# Reading a Protein Interface One Variant at a Time

The target is a winged helix-turn-helix domain, a fold best known from DNA-binding proteins.

Target sequence: MKTTQKDRIINYIRQFGSITSWEAYQDLGVMQLGARIDQLKKDGYEFTTEWVQKKNRFGEDVSFKKYYLLDMVAENMSHIPRID

Its site joins several surfaces. Helices supply W22 and Y25, with Q5, R8 and R36 nearby; loops supply M31, Q32, R57 and F58; strands supply N56, E60 and F64. It is greasy and aromatic in the middle, with charged and polar groups around it.

The binder is a three-helix miniprotein of 94 residues, and this is the first baseline.

Starting binder sequence: STFTEADVEETAENLEQIAAMMYEGVNPDDISPRALRRIERERRRLGREFRRALREIAAPADRLDDDETDARILVAYQVFLSRFTRAADRILAA

Here is the predicted structure of the unmutated complex.
Amino acid sequence: MKTTQKDRIINYIRQFGSITSWEAYQDLGVMQLGARIDQLKKDGYEFTTEWVQKKNRFGEDVSFKKYYLLDMVAENMSHIPRID
Amino acid sequence: STFTEADVEETAENLEQIAAMMYEGVNPDDISPRALRRIERERRRLGREFRRALREIAAPADRLDDDETDARILVAYQVFLSRFTRAADRILAA
């Protein structure tokens, strides 16, 4: 059974902590990460981002947007079941 | 699919940056400024051809699901990547 691109992206972030367009292309075959993130936001997921700076193989500066799931941070802060 | 003309530039820029990250024919300390300028010129030329191919995929007559759209984008990107790699290899070998 084939999982959707949205499922693969969410599973990737939960397993590895974050995702970039590089990883989406190389590991998942997803060519349009930004568009899929927009769809996931409409489905109710919340993300935070940071820019990652790297040098490419030609010595030029490049940047990639790295996406994190906000609920993983919220889950860690409020994961203890309610006692009362 | 939701791939439209508005998505072409972002998609092309991201994939072109990935191509430059993946290129394996060079030690960056050994690249002359002249070779860098020639590679940049080729990247721009090939990038225009890549964007033209992406715009054809974004044409509104075809409504494809996301996986079919990405498969077409991948084919166009593989053409760009092959041509860019060969041009960079040739320039750096000179």

Nothing here was tested at the bench: the structures and every effect on binding are a model's predictions. Each variant is compared with the baseline, the best design so far.

## 1. Positions 20, 23, 28 and 69

Problem: A20W is in helix 1, Y23W and P28R are in the loop after it, and T69Y is in helix 3. A20 packs on the target's N56 and F58 and shares a backbone-to-backbone H-bond with R57. Y23 packs on F58, and its backbone H-bonds to R57. P28 grazes R57, F58 and G59; T69 grazes Q32. With respect to the target, is this variant predicted to be an improvement on the baseline?

Solution: No, the prediction is a large step backward. The model finds no reliable placement for the binder, so there are no new contacts to read. Tryptophan's bulk may not fit where small A20 sat, but the four replacements can't be separated. The baseline stays.

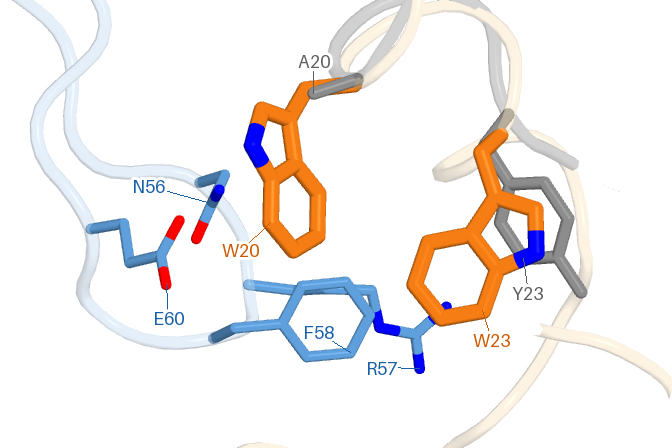
Close-up of A20W and Y23W (old side chains gray, new ones orange) near the target's N56, R57, F58 and E60 (blue). The close-ups each come from a single predicted structure, whose polar contacts are dashed; a bond that most other predictions lack is treated as absent in the text.

## 2. Positions 3, 20, 67 and 74

Problem: The same baseline takes F3Y in the N-terminal loop, A20V in helix 1, and D67L and L74I in helix 3. F3 packs on the target's Q32, and L74 on M31. A20 has the contacts described above. D67 forms salt bridges with K2 and R8 and an H-bond to Q5. Would the binder be predicted to bind better or worse?

Solution: Much worse, apparently. Again the modelled complex has no dependable geometry. Leucine at 67 cannot replace the charge that D67 offers K2 and R8, which may contribute. The baseline is unchanged.

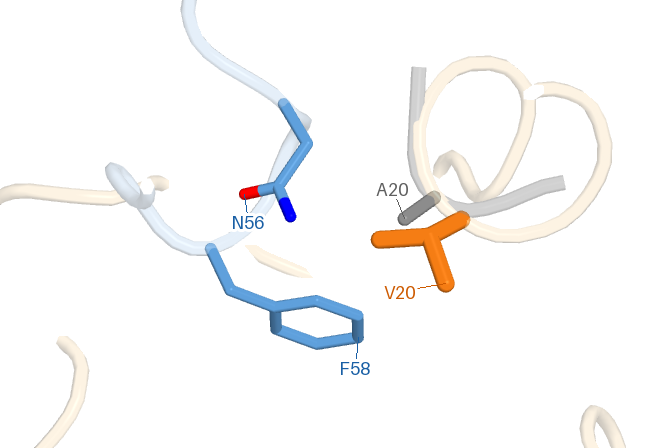
Close-up of A20V with the target's N56 and F58.

## 3. Positions 28, 36 and 67

Problem: P28Y is in the loop after helix 1, L36M in helix 2 and D67Y in helix 3. P28 and L36 make only slight contact, both touching the target's F58, while D67 has its salt bridges and H-bond. How is predicted binding affected by the three replacements?

Solution: Negatively, and strongly. The model can't place this variant with confidence either. D67 is the only one of the three with substantial contacts, and tyrosine lacks its negative charge, so that loss is a reasonable suspect. The baseline stays.

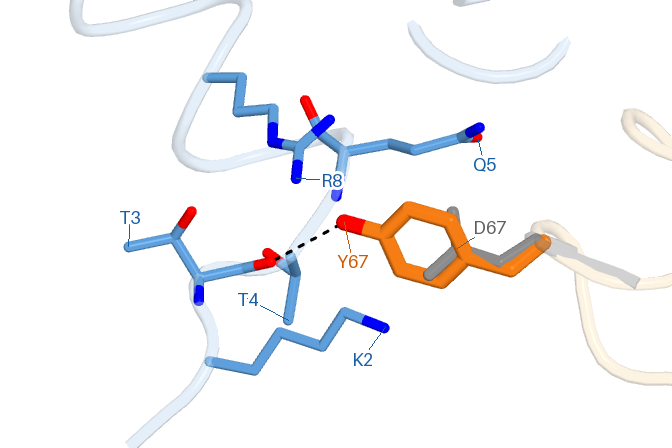
Close-up of D67Y with the target's K2, T3, T4, Q5 and R8.

## 4. Positions 24, 26, 43 and 67

Problem: E24D and V26I are in the loop after helix 1, R43A in helix 2 and D67S in helix 3. E24 grazes the target's R57. V26 packs on R57 and F58, and its backbone H-bonds to R57. R43 forms a salt bridge with E60, and D67 is as before. Is predicted binding impaired by this set?

Solution: Yes, badly impaired, and no trustworthy pose emerges. R43A and D67S each remove a charge that faces an opposite charge on the target, which plausibly hurts, though neither is tested alone. The baseline stays.

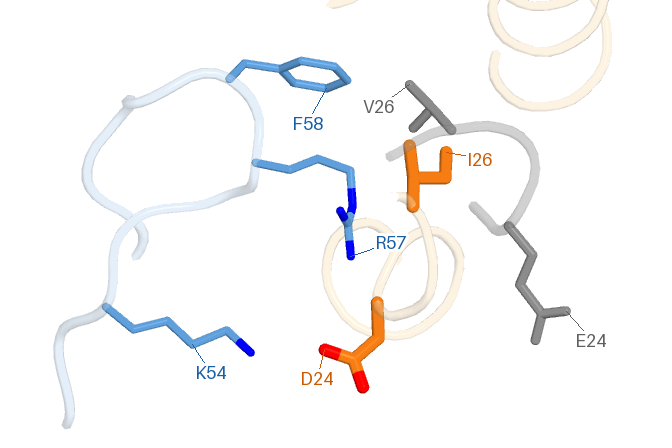
Close-up of V26I and E24D with the target's K54, R57 and F58.

## 5. Positions 15, 18, 22 and 56

Problem: L15Y, I18F and M22Q are in helix 1, and E56P is at helix 2, away from the target. L15 packs on the target's M31, I18 on W22, Y25 and F64, and M22 on W22 and Y25. With respect to the target, is this variant predicted to be an improvement on the baseline?

Solution: Yes, an improvement by prediction. Y15 now packs on Y25 as well as M31, and its side chain H-bonds to the M31 backbone. F18 adds S21 to its contacts, and Q22 keeps its packing and gains an H-bond to Y25. Larger aromatic surface beside an aromatic patch is a likely reason, though the set shares the credit. This variant becomes the new baseline.

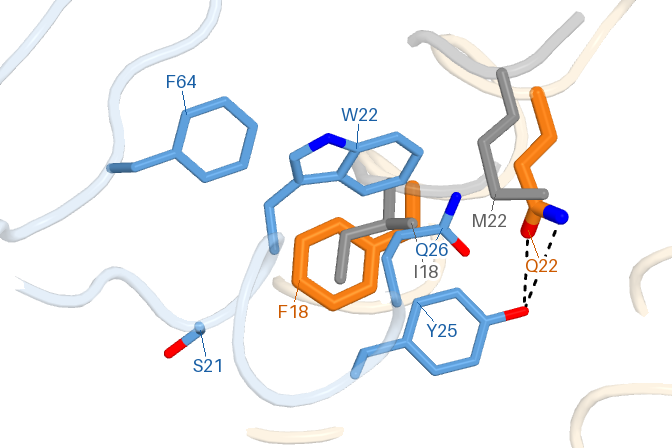
Close-up of I18F and M22Q with the target's S21, W22, Y25, Q26 and F64.

## 6. Positions 3, 15, 23 and 66

Problem: The new baseline takes F3D in the N-terminal loop, Y15L in helix 1, Y23W in the loop after it and D66Y in helix 3. F3 packs on the target's Q32, Y15 on Y25 and M31, and Y23 on F58. D66 packs on R36 and forms a salt bridge with it. Would this variant be predicted to bind better or worse?

Solution: Worse, apparently. D3 has no lasting contact, and L15 keeps M31 but loses Y25. W23 still packs on F58. Y66 reaches Q5, R36 and Q39, with an H-bond to Q39, but has no charge to pair with R36. Losing that pairing and the aromatic contact at 15 may outweigh the gains. The baseline stays.

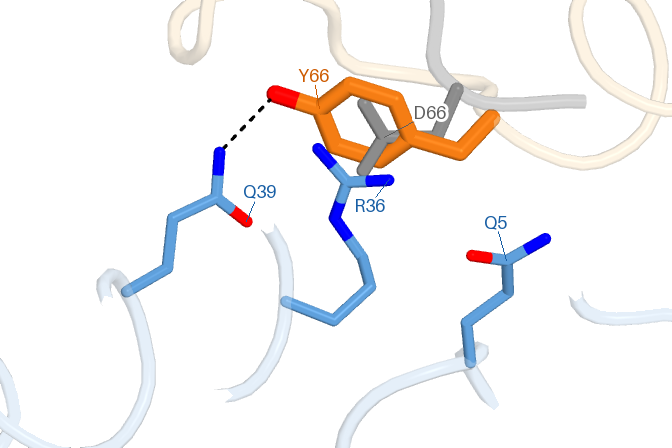
Close-up of D66Y with the target's Q5, R36 and Q39.

## 7. Position 40

Problem: E40R is a single replacement in helix 2. E40 sits close to the target's E60, negative beside negative. How is predicted binding affected by E40R?

Solution: Positively. R40 packs on E60 and forms a salt bridge with it. Since nothing else changes, the predicted gain belongs to this replacement, and swapping repulsion for attraction is the likely cause. E40R joins the baseline.

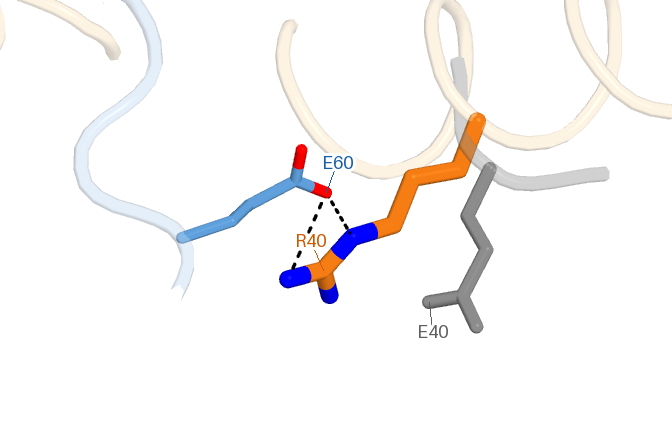
Close-up of E40R with the target's E60.

## 8. Positions 15, 18 and 21

Problem: Y15L, F18I and M21L all reshape helix 1. Y15 packs on the target's Y25 and M31, with its H-bond to the M31 backbone. F18 packs on S21, W22, Y25 and F64, and M21 on W22, N56 and F64. Is predicted binding impaired by these replacements?

Solution: Yes, impaired. L15 keeps only M31, I18 loses S21, and L21 keeps all of M21's contacts. The backbone H-bond between A20 and R57 also disappears. Less aromatic surface at 15 and 18 is a plausible reason. The baseline stays.

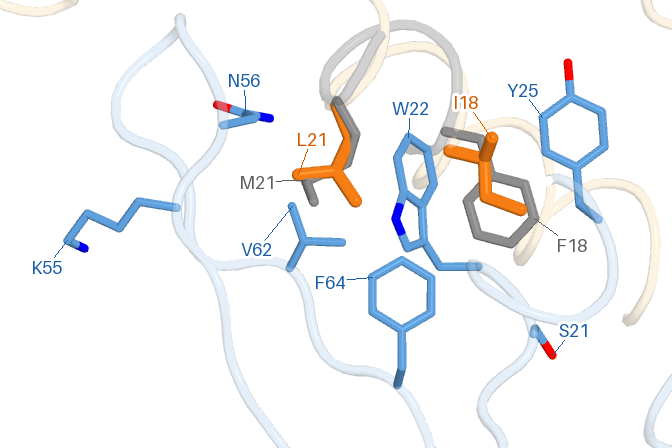
Close-up of M21L and F18I with the target's S21, W22, Y25, K55, N56, V62 and F64.

## 9. Positions 31, 84 and 88

Problem: I31H is in the loop before helix 2, while F84Y and A88K are in helix 3. I31 and F84 pack on the target's F58, and A88 brushes against it. With respect to the target, is this variant predicted to be an improvement on the baseline?

Solution: No, it is predicted to be a large step backward, with no settled binding pose. All three replacements bring more polar chemistry to greasy F58, which may explain the loss, but they can't be told apart. The baseline stays.

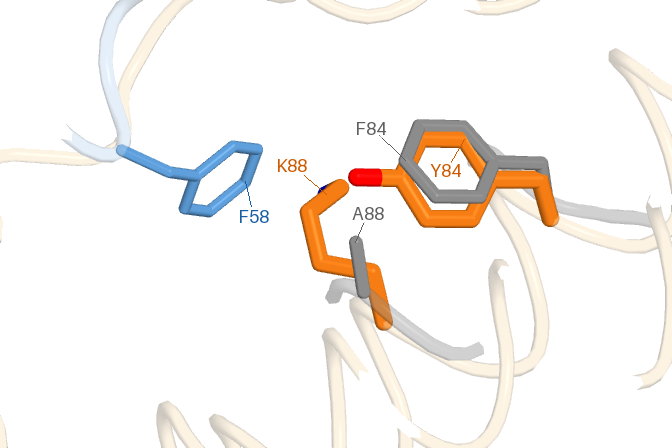
Close-up of F84Y and A88K with the target's F58.

## 10. Positions 22, 70 and 74

Problem: Q22N is in helix 1, and D70Q and L74F are in helix 3. Q22 packs on the target's W22 and Y25 and H-bonds to Y25. D70 H-bonds to Q5, Q32 and the M31 backbone and packs on M31. L74 also packs on M31. Would this variant be predicted to bind better or worse?

Solution: Much worse, apparently. N22 loses Y25, Q70 keeps only its H-bond to Q32, and F74 merely grazes M31. Unchanged D66 also loses R36. The loss of so many polar contacts is a likely reason. The baseline stays.

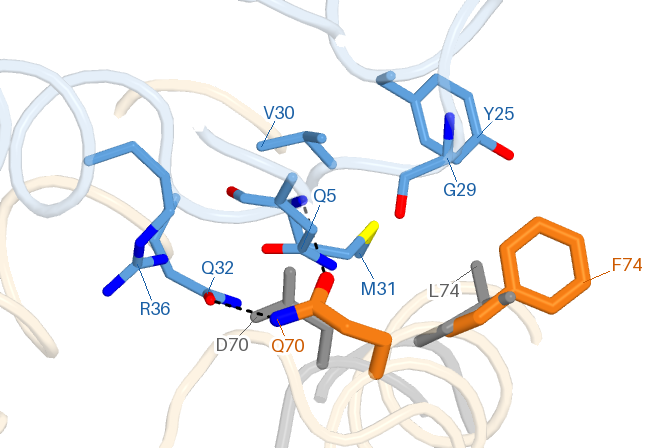
Close-up of D70Q and L74F with the target's Q5, Y25, G29, V30, M31, Q32 and R36.

## 11. Positions 3, 18, 43 and 77

Problem: F3M is in the N-terminal loop, F18I in helix 1, R43L in helix 2 and Y77F in helix 3. F3 packs on the target's Q32, F18 on S21, W22, Y25 and F64, and Y77 on Y25. R43 forms a salt bridge with E60. How is predicted binding affected by this set?

Solution: Negatively. M3 and F77 keep their predecessors' contacts, but I18 holds only W22 and Y25, and L43 has no steady partner. Leucine cannot pair with E60's charge, which probably contributes. The baseline stays.

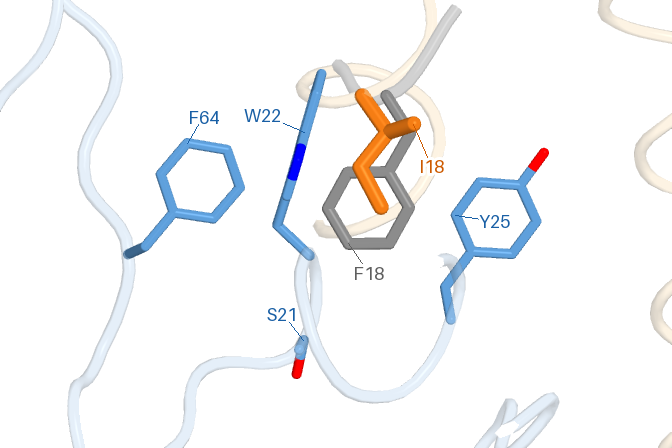
Close-up of F18I with the target's S21, W22, Y25 and F64.

## 12. Positions 15, 28, 36 and 70

Problem: Y15M is in helix 1, P28A in the loop after it, L36F in helix 2 and D70Y in helix 3. Y15 and D70 have the contacts described earlier. P28 grazes the target's R57, F58 and G59, and L36 packs on F58. Is predicted binding impaired by the four replacements?

Solution: Yes, severely. A28 and F36 actually gain contacts around F58. However, M15 loses Y25, and Y70 gives up Q5 and Q32 for an H-bond to the G29 backbone. The loss of D70's polar network may outweigh the gains. The baseline stays.

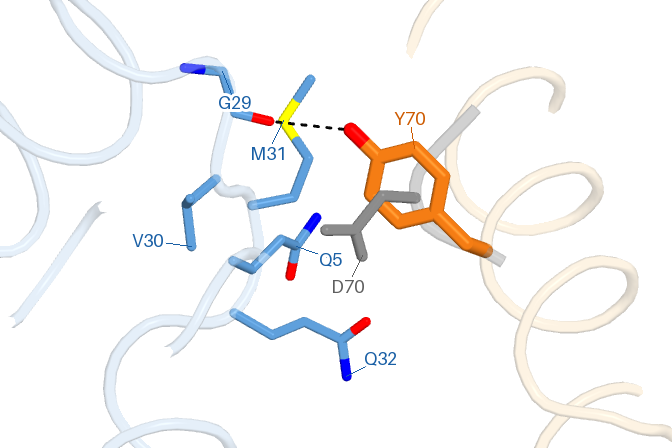
Close-up of D70Y with the target's Q5, G29, V30, M31 and Q32.

## 13. Positions 15, 24, 77 and 84

Problem: Y15F is in helix 1, E24K in the loop after it, and Y77L and F84L in helix 3. Y15 packs on the target's Y25 and M31 and H-bonds to the M31 backbone. E24 grazes R57, Y77 packs on Y25, and F84 on F58. With respect to the target, is this variant predicted to be an improvement on the baseline?

Solution: No, a large step backward is predicted. F15 and L77 pack well, and K24 still grazes R57, but L84 loses F58. Leucine's smaller, non-aromatic side chain may be the reason, though contacts also fade along helix 1. The baseline stays.

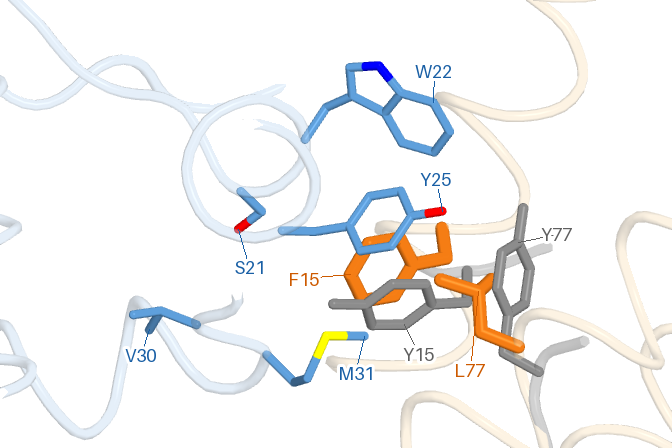
Close-up of Y15F and Y77L with the target's S21, W22, Y25, V30 and M31.

## 14. Positions 18, 20, 31 and 66

Problem: F18L and A20L are in helix 1, I31V in the loop before helix 2 and D66K in helix 3. F18 packs on the target's S21, W22, Y25 and F64, A20 on N56 and F58, and I31 on F58. D66 forms its salt bridge with R36. Would this variant be predicted to bind better or worse?

Solution: Much worse, apparently, and the model offers no pose worth interpreting. D66K would set a positive charge against positive R36, a plausible contributor among four. The baseline stays.

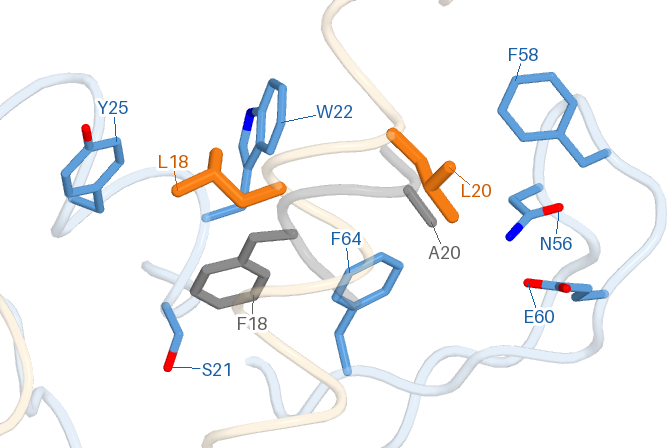
Close-up of A20L and F18L with the target's S21, W22, Y25, N56, F58, E60 and F64.

## 15. Position 15

Problem: Y15F, in helix 1, is now made alone. It removes only the hydroxyl group from a residue that packs on the target's Y25 and M31 and H-bonds to the M31 backbone. How is predicted binding affected by Y15F?

Solution: It isn't, really; the two designs come out about equal. F15 still packs on Y25 and M31, without the H-bond. The aromatic ring therefore seems to matter more than the hydroxyl. The baseline keeps Y15.

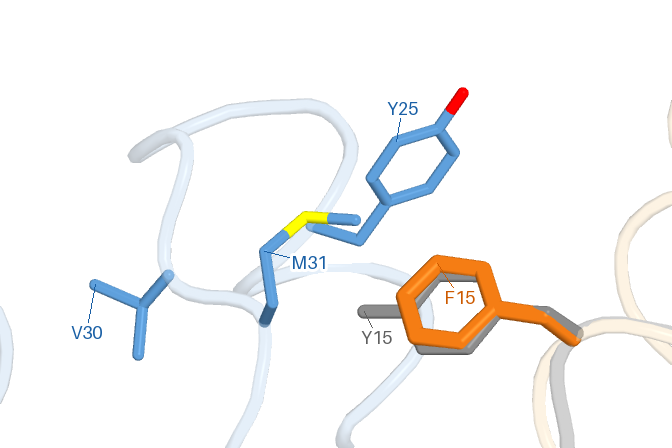
Close-up of Y15F with the target's Y25, V30 and M31.

## 16. Positions 2, 20, 28 and 73

Problem: T2D is in the N-terminal loop, A20L in helix 1, P28Q in the loop after it and I73Y in helix 3. T2 grazes the target's A35, R36 and Q39, and P28 grazes R57, F58 and G59. A20 packs on N56 and F58, and I73 on M31 and Q32. Is predicted binding impaired by this set?

Solution: Yes, severely. Yet L20 and Y73 keep their predecessors' contacts, Q28 still only grazes the target, and D2 shifts to graze K42. Unchanged Q22 loses Y25, but the contacts don't account for so large a drop. The baseline stays.

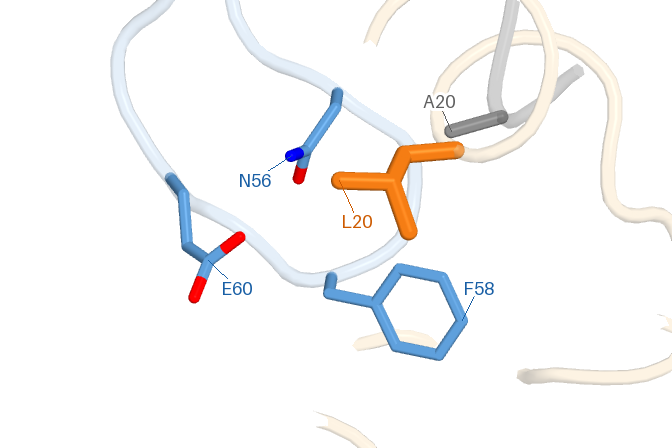
Close-up of A20L with the target's N56, F58 and E60.

## 17. Positions 66, 74 and 77

Problem: D66E, L74H and Y77K are all in helix 3. D66 packs on the target's R36 and forms a salt bridge with it, L74 packs on M31, and Y77 on Y25. With respect to the target, is this variant predicted to be an improvement on the baseline?

Solution: No, the prediction is a large step backward. E66 keeps the salt bridge but not the packing, and H74 still packs on M31. K77 only grazes Y25 and M31, and Q22 loses Y25. Replacing an aromatic ring with a charged chain beside Y25 is a likely contributor. The baseline stays.

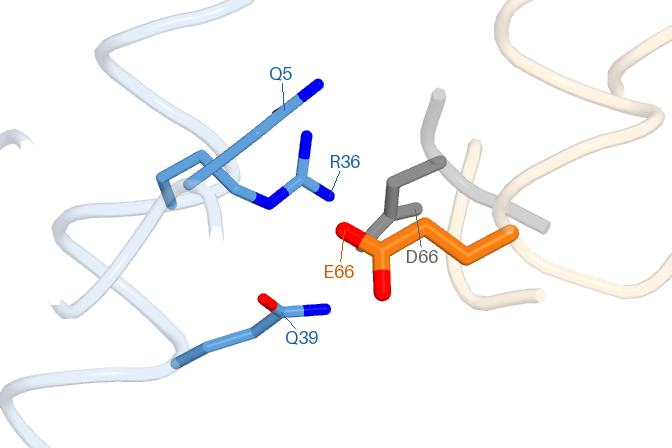
Close-up of D66E with the target's Q5, R36 and Q39.

## 18. Positions 31, 39, 66 and 67

Problem: I31L is in the loop before helix 2, I39H in helix 2, and D66H and D67Y in helix 3. I31 and I39 pack on the target's F58, D66 pairs with R36, and D67 H-bonds to Q5. Would this variant be predicted to bind better or worse?

Solution: Much worse, apparently. L31 loses F58, though H39 keeps it. H66 packs on Q5 and R36, and Y67 on Q5, but both acids are gone from a side of the target that carries positive charge. That may explain part of the loss. The baseline stays.

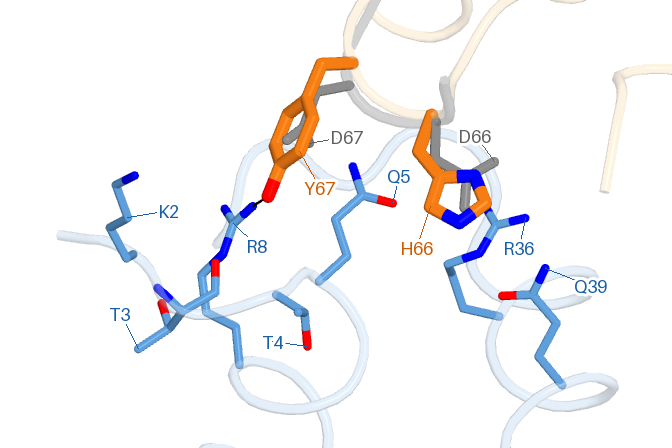
Close-up of D66H and D67Y with the target's K2, T3, T4, Q5, R8, R36 and Q39.

## 19. Positions 2, 14 and 26

Problem: T2E is in the N-terminal loop, N14E in helix 1 and V26P in the loop after it. T2 grazes the target's A35, R36 and Q39, N14 has no steady contact, and V26 packs on R57. How is predicted binding affected by the three replacements?

Solution: Positively. E14 gains an H-bond to S21, while E2 makes no steady contact and P26 only grazes R57. Unchanged F3 also lets go of Q32. The new H-bond may help, but the contacts alone don't clearly explain the gain. This variant becomes the baseline.

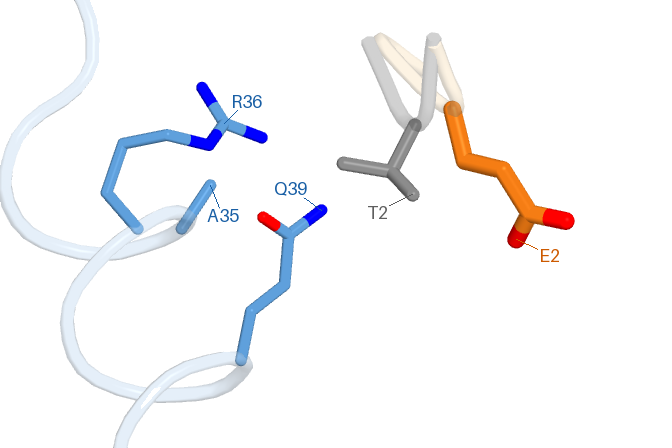
Close-up of T2E with the target's A35, R36 and Q39.

## The final design

The last baseline is the best design overall, and it is predicted to be far better than the start. It carries T2E, N14E, L15Y, I18F, M22Q, V26P, E40R and E56P.

Final binder sequence: SEFTEADVEETAEEYEQFAAMQYEGPNPDDISPRALRRIRRERRRLGREFRRALRPIAAPADRLDDDETDARILVAYQVFLSRFTRAADRILAA

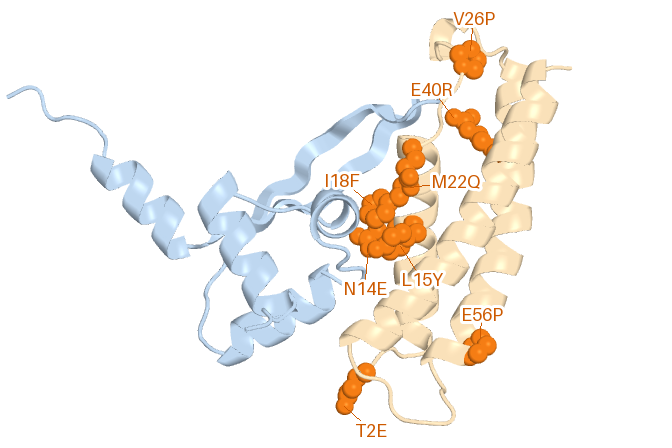
The whole final complex, with the target in pale blue, the binder in pale orange, and the side chains that differ from the start as orange spheres.

## What this target wants from a binder

The predictions favor an aromatic face on helix 1. Position 15 wants a ring against the target's Y25 and M31, and phenylalanine serves about as well as tyrosine. Position 18 seems to want phenylalanine over W22, Y25 and F64, since every set that shrinks it does worse. Q22 suits the same patch, and the shorter asparagine appears only in a losing set.

Charge should oppose charge. The clearest lesson is R40 against E60, because it was tested alone. R43 appears to support it. On helix 3, D66 faces R36, D67 faces Q5 and R8, and D70 H-bonds around M31. Every set that changes one of these acids fares worse, even when D66 becomes glutamate, so they are best left alone.

Around F58, the predictions favor keeping A20 small and I31, I39 and F84 greasy. Y77 should stay aromatic beside Y25, and L74 is best kept against M31. These lessons are less certain, because the replacements always came in groups.

What to avoid, then, is a negative charge near E60, a positive one near R36, and lost aromatic surface near Y25. Gaining a contact is no guarantee either: several variants gain some and are still predicted to bind worse.